The target was a helix-turn-helix domain protein from Planctomycetia: MTESETEYLTIKAACELLGVSHNTLRSWGAAEKIVEYRHPVNNYRLFRKDDVLELKERLANPQPNKSAPAKQRKAK

The starting binder was a nanobody: DVQLQASGGGSVQAGGSLRLSCVASQNVSNFLYLGWYRQVPGSQRERVALIRRSHTEYAGSVEGRFTISRDNAKNSIYLQMNNLKPEDSAVYYCRATDFDVYWGQGTQVTVSS

Predicted complex (target, then binder):
Amino acid sequence: MTESETEYLTIKAACELLGVSHNTLRSWGAAEKIVEYRHPVNNYRLFRKDDVLELKERLANPQPNKSAPAKQRKAK
Amino acid sequence: DVQLQASGGGSVQAGGSLRLSCVASQNVSNFLYLGWYRQVPGSQRERVALIRRSHTEYAGSVEGRFTISRDNAKNSIYLQMNNLKPEDSAVYYCRATDFDVYWGQGTQVTVSS
Repeated sequence: MTESETEYLTIKAACELLGVSHNTLRSWGAAEKIVEYRHPVNNYRLFRKDDVLELKERLANPQPNKSAPAKQRKAK
Repeated sequence: DVQLQASGGGSVQAGGSLRLSCVASQNVSNFLYLGWYRQVPGSQRERVALIRRSHTEYAGSVEGRFTISRDNAKNSIYLQMNNLKPEDSAVYYCRATDFDVYWGQGTQVTVSS
């Protein structure tokens, strides 16, 4: 019986919520921009739903007051 | 611009305790994740502890001995390290992620038997 305390999403469901490709989300997981988990039986990539929703909120609300854009800073 | 300043390393006998601090140049509530990583020479950095808005996670080797915490008023995170072992000796780094990844400078922890 699966515990319901924490909800995890498949890569497909996470990508649908985030509006990004599977390749993009796999790249973010590899860079630890979002924590990637593995299903204990089939080893599929899983993502915590609360992490995905938090990331979605941040992508939809860019930080206008995160100090003026650093002149030479590069985002990946 | 995000800067992270880690401190609190030092030398301690096995079984002892240390508390690491990391001060951010921005509100720590602005980050998706904050965490502590460690690295011994010749190895990859490994995640030791992670704190998000409502949850913490630990590497199995430190669970029950280390505690990560956050103080929003001081823009800081901490790592309380108890019951230290020689294998905990490493350079410790704090890390923050808002979408970009930011690293602090390392602070050396040395645990002697």

All structures and effects on binding described here were computed, not measured. Residues are numbered sequentially along each chain, without an antibody numbering scheme.

The site on the target combined hydrophobic residues (Trp28, Ile34, Val35, Leu55, Leu59) with charged ones in loops (Glu32, Lys33, Arg48) and along a helix (Asp50, Asp51, Glu54, Glu57, Arg58), plus Tyr37 on a strand. Each step mutated the parent, meaning the best binder so far.

Step 1 made Y33G in CDR1, where tyrosine lay against target Ile34, Val35 and Asp51 and hydrogen-bonded to Asp51 and the Val35 backbone. The mutation was predicted to weaken binding greatly. No reliable complex emerged, probably because glycine supplies neither the ring's packing nor its polar hydroxyl.

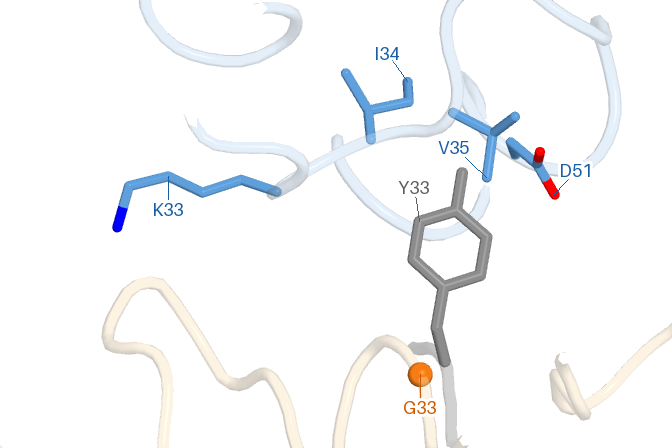
Y33G, with the old side chain in gray, the new residue in orange, and target Lys33, Ile34, Val35 and Asp51 in blue. The close-ups each come from a single predicted structure, whose polar contacts are dashed; the description keeps to bonds found in a majority of the models.

Step 2 combined N30T, F31E, L32H and L50M. The binder backbone at 30 and 31 had hydrogen-bonded to target Arg58, while Leu32 met target Glu54 and Leu50 grazed target Val35. Predicted binding weakened sharply. The binder's placement was uncertain, though making two hydrophobic CDR1 residues polar may have unsettled the loop.

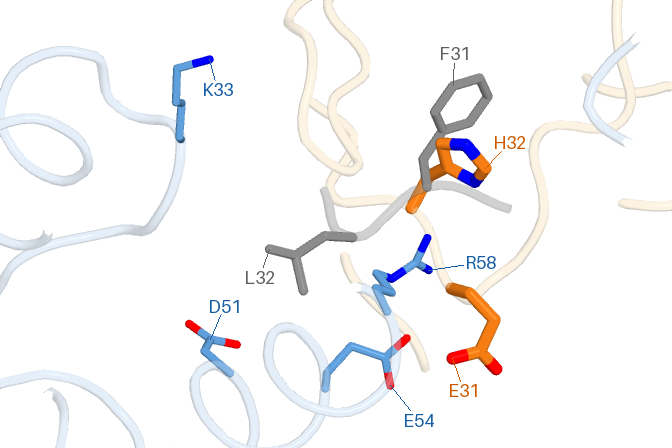
L32H and F31E, overlaid on the parent's pose, near target Glu54 and Arg58.

Step 3 introduced S54K, D98V and D100Y at positions that only brushed the target, at Asp50, Arg58 and Lys33/Arg73 respectively. These were predicted to weaken binding, and the docking was unclear. Such light contacts explain little, although losing acidic groups near basic target residues may have mattered.

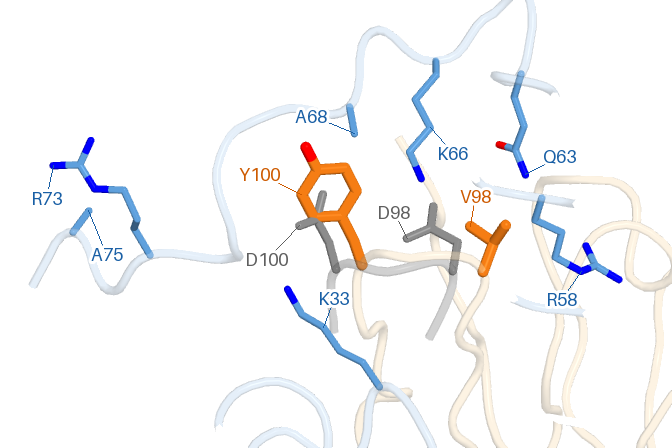
D100Y and D98V near target Lys33, Arg58 and Arg73.

Step 4 made Y33I, H55S and E57N. Besides the ring beside target Val35, this replaced CDR2 residues that hydrogen-bonded to target Arg48 and Tyr37, respectively. Much weaker binding was predicted, with no dependable pose. Lost hydrogen bonds were a plausible cause.

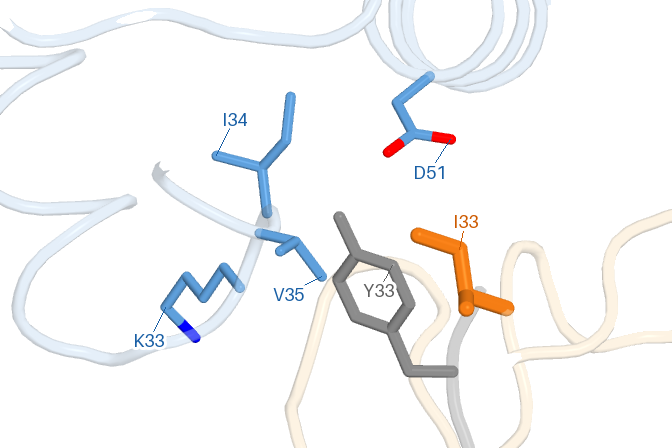
Y33I beside target Ile34, Val35 and Asp51.

Step 5 brought together F31W, Y33E, T97S and F99S. The old CDR1 residues engaged target Arg58 and the Val35/Asp51 patch. In CDR3, Thr97 touched target Lys33, and Phe99 covered target Trp28, Leu55 and Leu59. The set was predicted to weaken binding severely and gave no clear complex. It may have both uncovered hydrophobic surface and brought an acid near target Asp51.

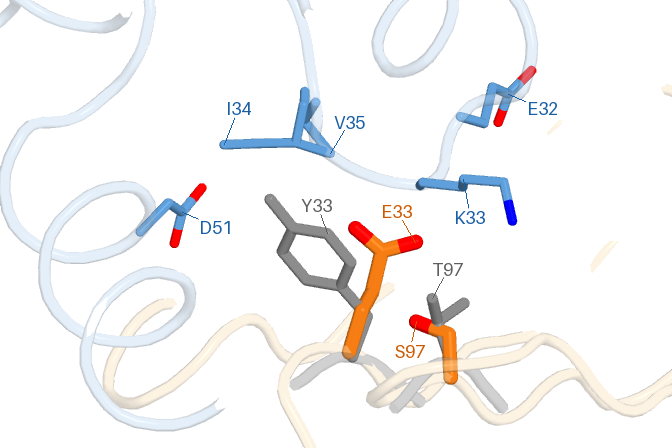
Y33E and T97S, overlaid on the parent's pose, near target Lys33, Val35 and Asp51.

Step 6 tested Y33T alone, at the tyrosine linking target Val35 and Asp51. Predicted binding fell steeply, and the pose was unresolved. Threonine retains a hydroxyl but was probably too short to replace the ring.

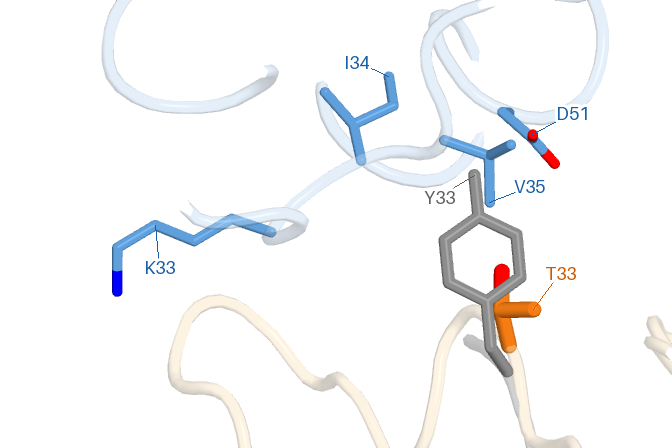
Y33T beside target Ile34, Val35 and Asp51.

Step 7 comprised R52K, R95N and Y102D. Binder Arg52 formed a salt bridge with target Asp51 and a hydrogen bond with target Tyr37, Arg95 bonded to the target Glu32 backbone, and Tyr102 had no stable partner. The prediction was for far weaker binding, without a trustworthy pose. Lysine and asparagine may have lacked arginine's reach and bonding geometry.

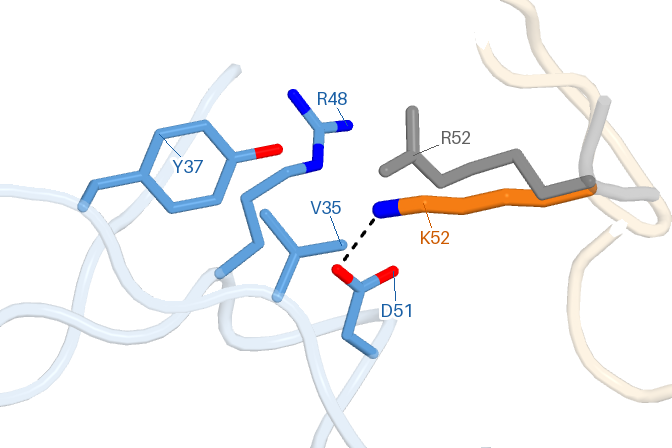
R52K near target Tyr37, Arg48 and Asp51.

Step 8 altered CDR3 with R95Y, F99S and D100G. The old residues respectively bonded to the target's Glu32 backbone, covered its Trp28 patch and skimmed its Lys33 and Arg73. Binding was predicted to weaken. New contacts could not be assigned, but serine was likely a poor match for the hydrophobic patch.

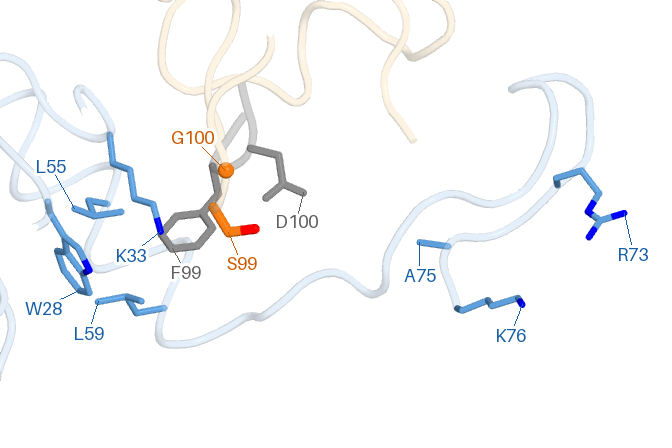
F99S and D100G near target Trp28, Lys33, Leu55 and Leu59.

Step 9 made Q26L, S29V, R53Y and D100N. Of these binder positions, only Arg53 was firmly engaged, in a salt bridge with target Glu54 close to the like-charged Arg58. The combination was predicted to weaken binding and left the placement in doubt. Losing the bridge was one possible cause.

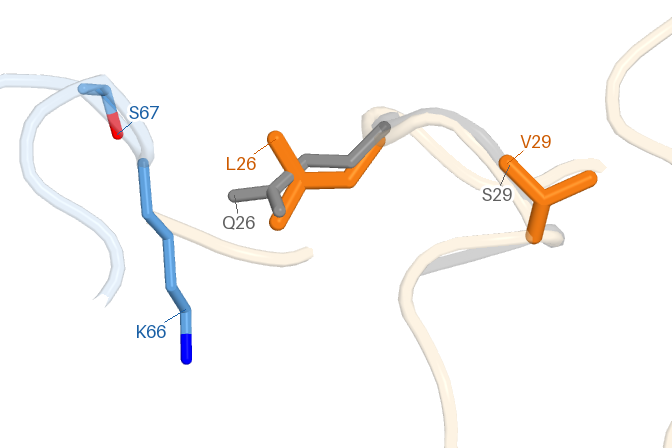
Q26L and S29V, overlaid on the parent's pose, near target Lys66 and Ser67.

Step 10 combined Q26Y, L32E, R52Y and S54H. Binder Leu32 rested on target Glu54 and Arg52 paired with target Asp51, whereas the other two touched little or nothing. A large loss of binding was predicted, with no settled pose. Adding an acid and removing a base probably suited the helix's acidic face poorly.

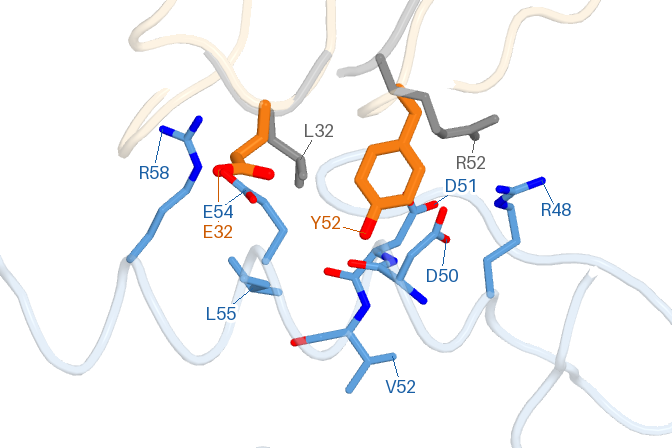
R52Y and L32E, overlaid on the parent's pose, near target Arg48, Asp51 and Glu54.

Step 11 made only E57M, at the binder glutamate that lay against target Tyr37 and hydrogen-bonded to it. This was predicted to weaken binding greatly, and no reliable complex formed. Methionine is of similar length, which suggested that the carboxylate itself mattered.

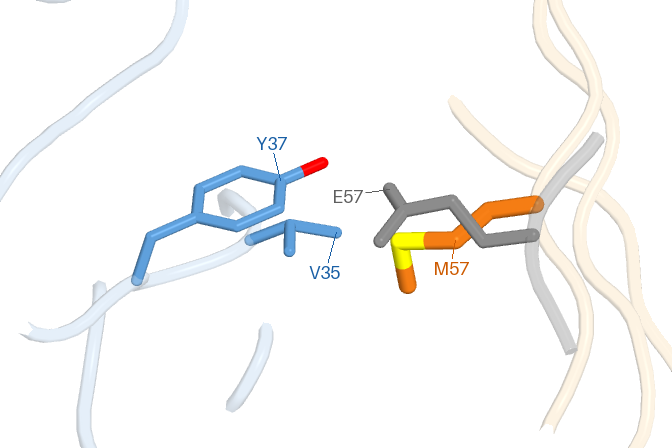
E57M beside target Val35 and Tyr37.

Step 12 introduced L32F, H55R, T97S and F99L, whose original residues contacted target Glu54, Arg48, Lys33 and the Trp28 patch, respectively. The set was predicted to strengthen binding and became the parent. In a shifted pose, Phe32 spread across target Asp51, Glu54, Leu55 and Arg58, while Arg55 formed a salt bridge to target Asp51 and took over Arg52's hydrogen bond to target Tyr37. Leu99 preserved the hydrophobic contacts, and Ser97 made no lasting contact. Broader packing at binder position 32 plausibly helped, but no mutation was isolated.

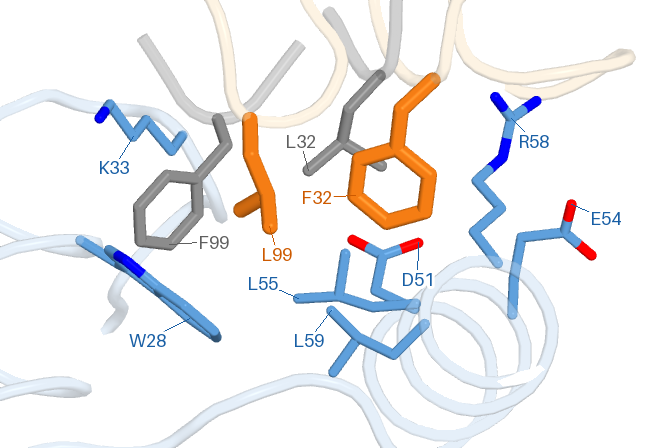
F99L and L32F against target Trp28, Glu54, Leu55, Arg58 and Leu59.

Step 13 applied F32V, R55H, S97T and L99F, shrinking the ring on the target helix and restoring three starting residues, one in place of the arginine paired with target Asp51. Weaker binding was predicted. The pose moved, and Val32 reached only target Glu54 and Arg58. His55 hydrogen-bonded to target Arg48 and Asp50 but made no salt bridge. Either loss could have contributed.

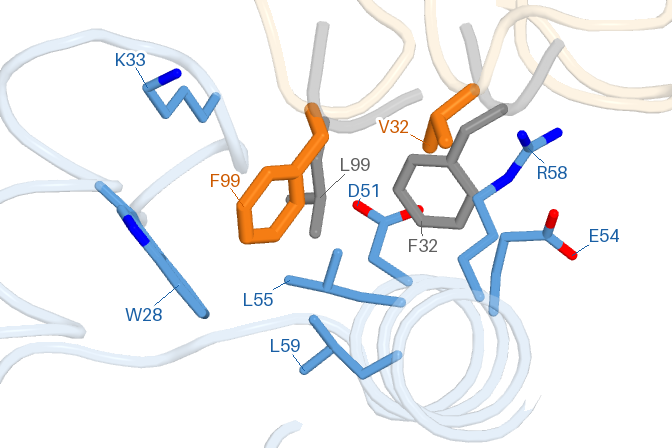
L99F and F32V against target Trp28, Glu54, Leu55 and Arg58.

Step 14 made F31W, R52H, R53Y and E57D. Binder Phe31 grazed target Arg58, the arginines paired with target Asp51 and Glu54, and binder Glu57 bonded to target Tyr37. Predicted binding dropped sharply, and the docking became uncertain. Losing both positive charges while shortening the acid probably undermined CDR2's polar contacts.

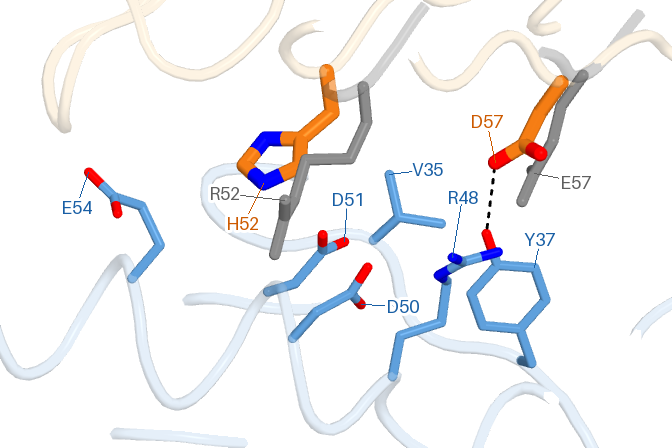
R52H and E57D near target Tyr37, Asp51 and Glu54.

Step 15 tested R55S, removing an arginine that bonded to target Tyr37 and Asp51 and lay against target Arg48. The mutation was predicted to strengthen binding and was carried forward. Ser55 scarcely reached the target, while binder Arg52 regained its contacts with target Tyr37 and Arg48. Two binder arginines may have crowded Asp51 and concentrated too much positive charge beside Arg48.

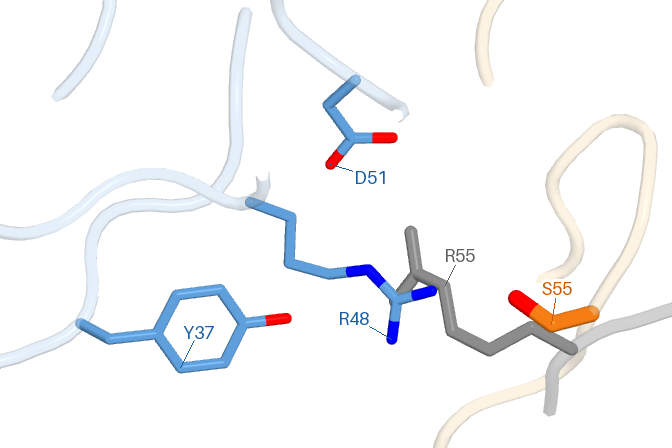
R55S near target Tyr37, Arg48 and Asp51.

Step 16 combined F32Y, Y33L, R53K and S54T. The two old rings covered the target helix and its Lys33–Val35 loop, Arg53 paired with target Glu54, and Ser54 brushed target Asp50. Binding was predicted to weaken greatly. Tyr32 gained a hydrogen bond to the target Lys33 backbone but left Leu55, Leu33 hardly reached target Val35, and binder positions 53 and 54 disengaged. Loss of Tyr33's bonds was a likely contributor, given steps 1 and 6.

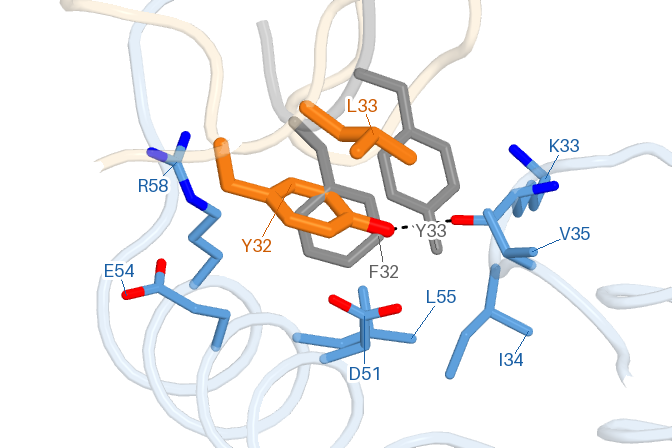
F32Y and Y33L against target Lys33, Val35, Asp51 and Leu55.

Step 17 made R53K alone, at the arginine resting on and paired with target Glu54. Predicted binding was essentially unchanged, and the parent was retained. Lysine lost the packing but kept the salt bridge, suggesting that a positive charge sufficed here.

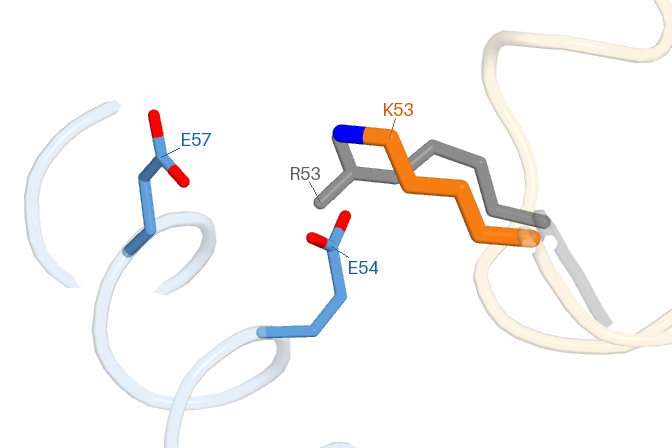
R53K near target Glu54 and Glu57.

Step 18 introduced R52S, S55R and D100N. Binder Arg52 engaged target Tyr37, Arg48 and Asp51, Ser55 skimmed target Arg48, and Asp100 had no persistent contact. Stronger binding was predicted, and the variant became the parent. Arg55 assumed the contacts of Arg52, Ser52 lightly touched target Glu54, and Asn100 remained free. The binder's Ser29 backbone gained a hydrogen bond to target Arg58, while Arg53 lost its bridge to target Glu54. A lone arginine may fit better at 55 than at 52, although the effect of D100N was not separated.

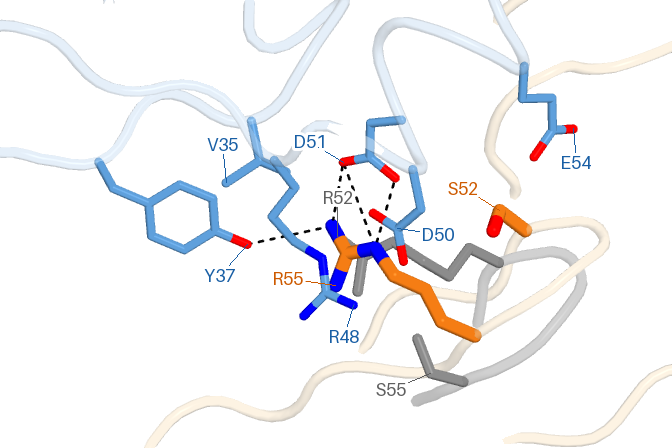
R52S and S55R near target Tyr37, Arg48, Asp51 and Glu54.

The step 18 design was the best overall. It carried L32F, R52S, H55R, T97S, F99L and D100N, and was predicted to bind far more strongly than the starting nanobody: DVQLQASGGGSVQAGGSLRLSCVASQNVSNFFYLGWYRQVPGSQRERVALISRSRTEYAGSVEGRFTISRDNAKNSIYLQMNNLKPEDSAVYYCRASDLNVYWGQGTQVTVSS

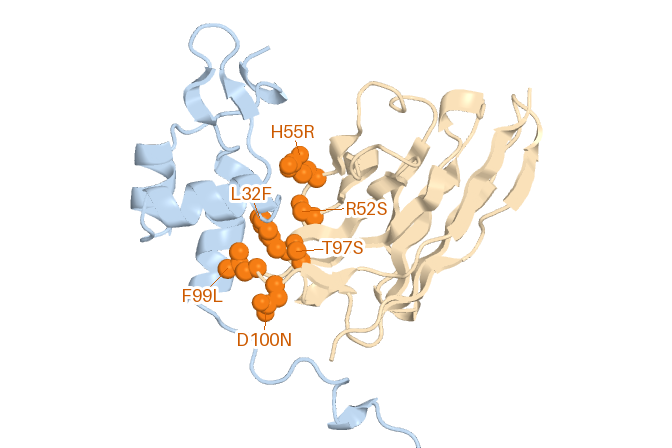
The final complex, with the target in pale blue, the binder in pale orange and side chains that differ from the start as orange spheres.

For this target, the predictions favored a binder with tyrosine at 33, bonding to target Val35 and Asp51, and glutamate at 57, bonding to target Tyr37. Single mutations supported both. They also favored one arginine facing target Asp51, apparently best at 55 with serine at 52. Evidence from combined mutations pointed to phenylalanine at 32 against the helix and a hydrophobic residue such as leucine at 99 against target Trp28 and Leu55. Position 53 accepted arginine or lysine. The best model also retained CDR1 backbone bonds to target Arg58, and held target Glu32 with binder Tyr37, Arg47 and Arg95. The predictions disfavored replacing binder Tyr33 or Glu57 and placing arginines at both 52 and 55. Less certainly, they argued against serine at 99, acids at 32 or 33, and leaving target Asp51 without an arginine partner.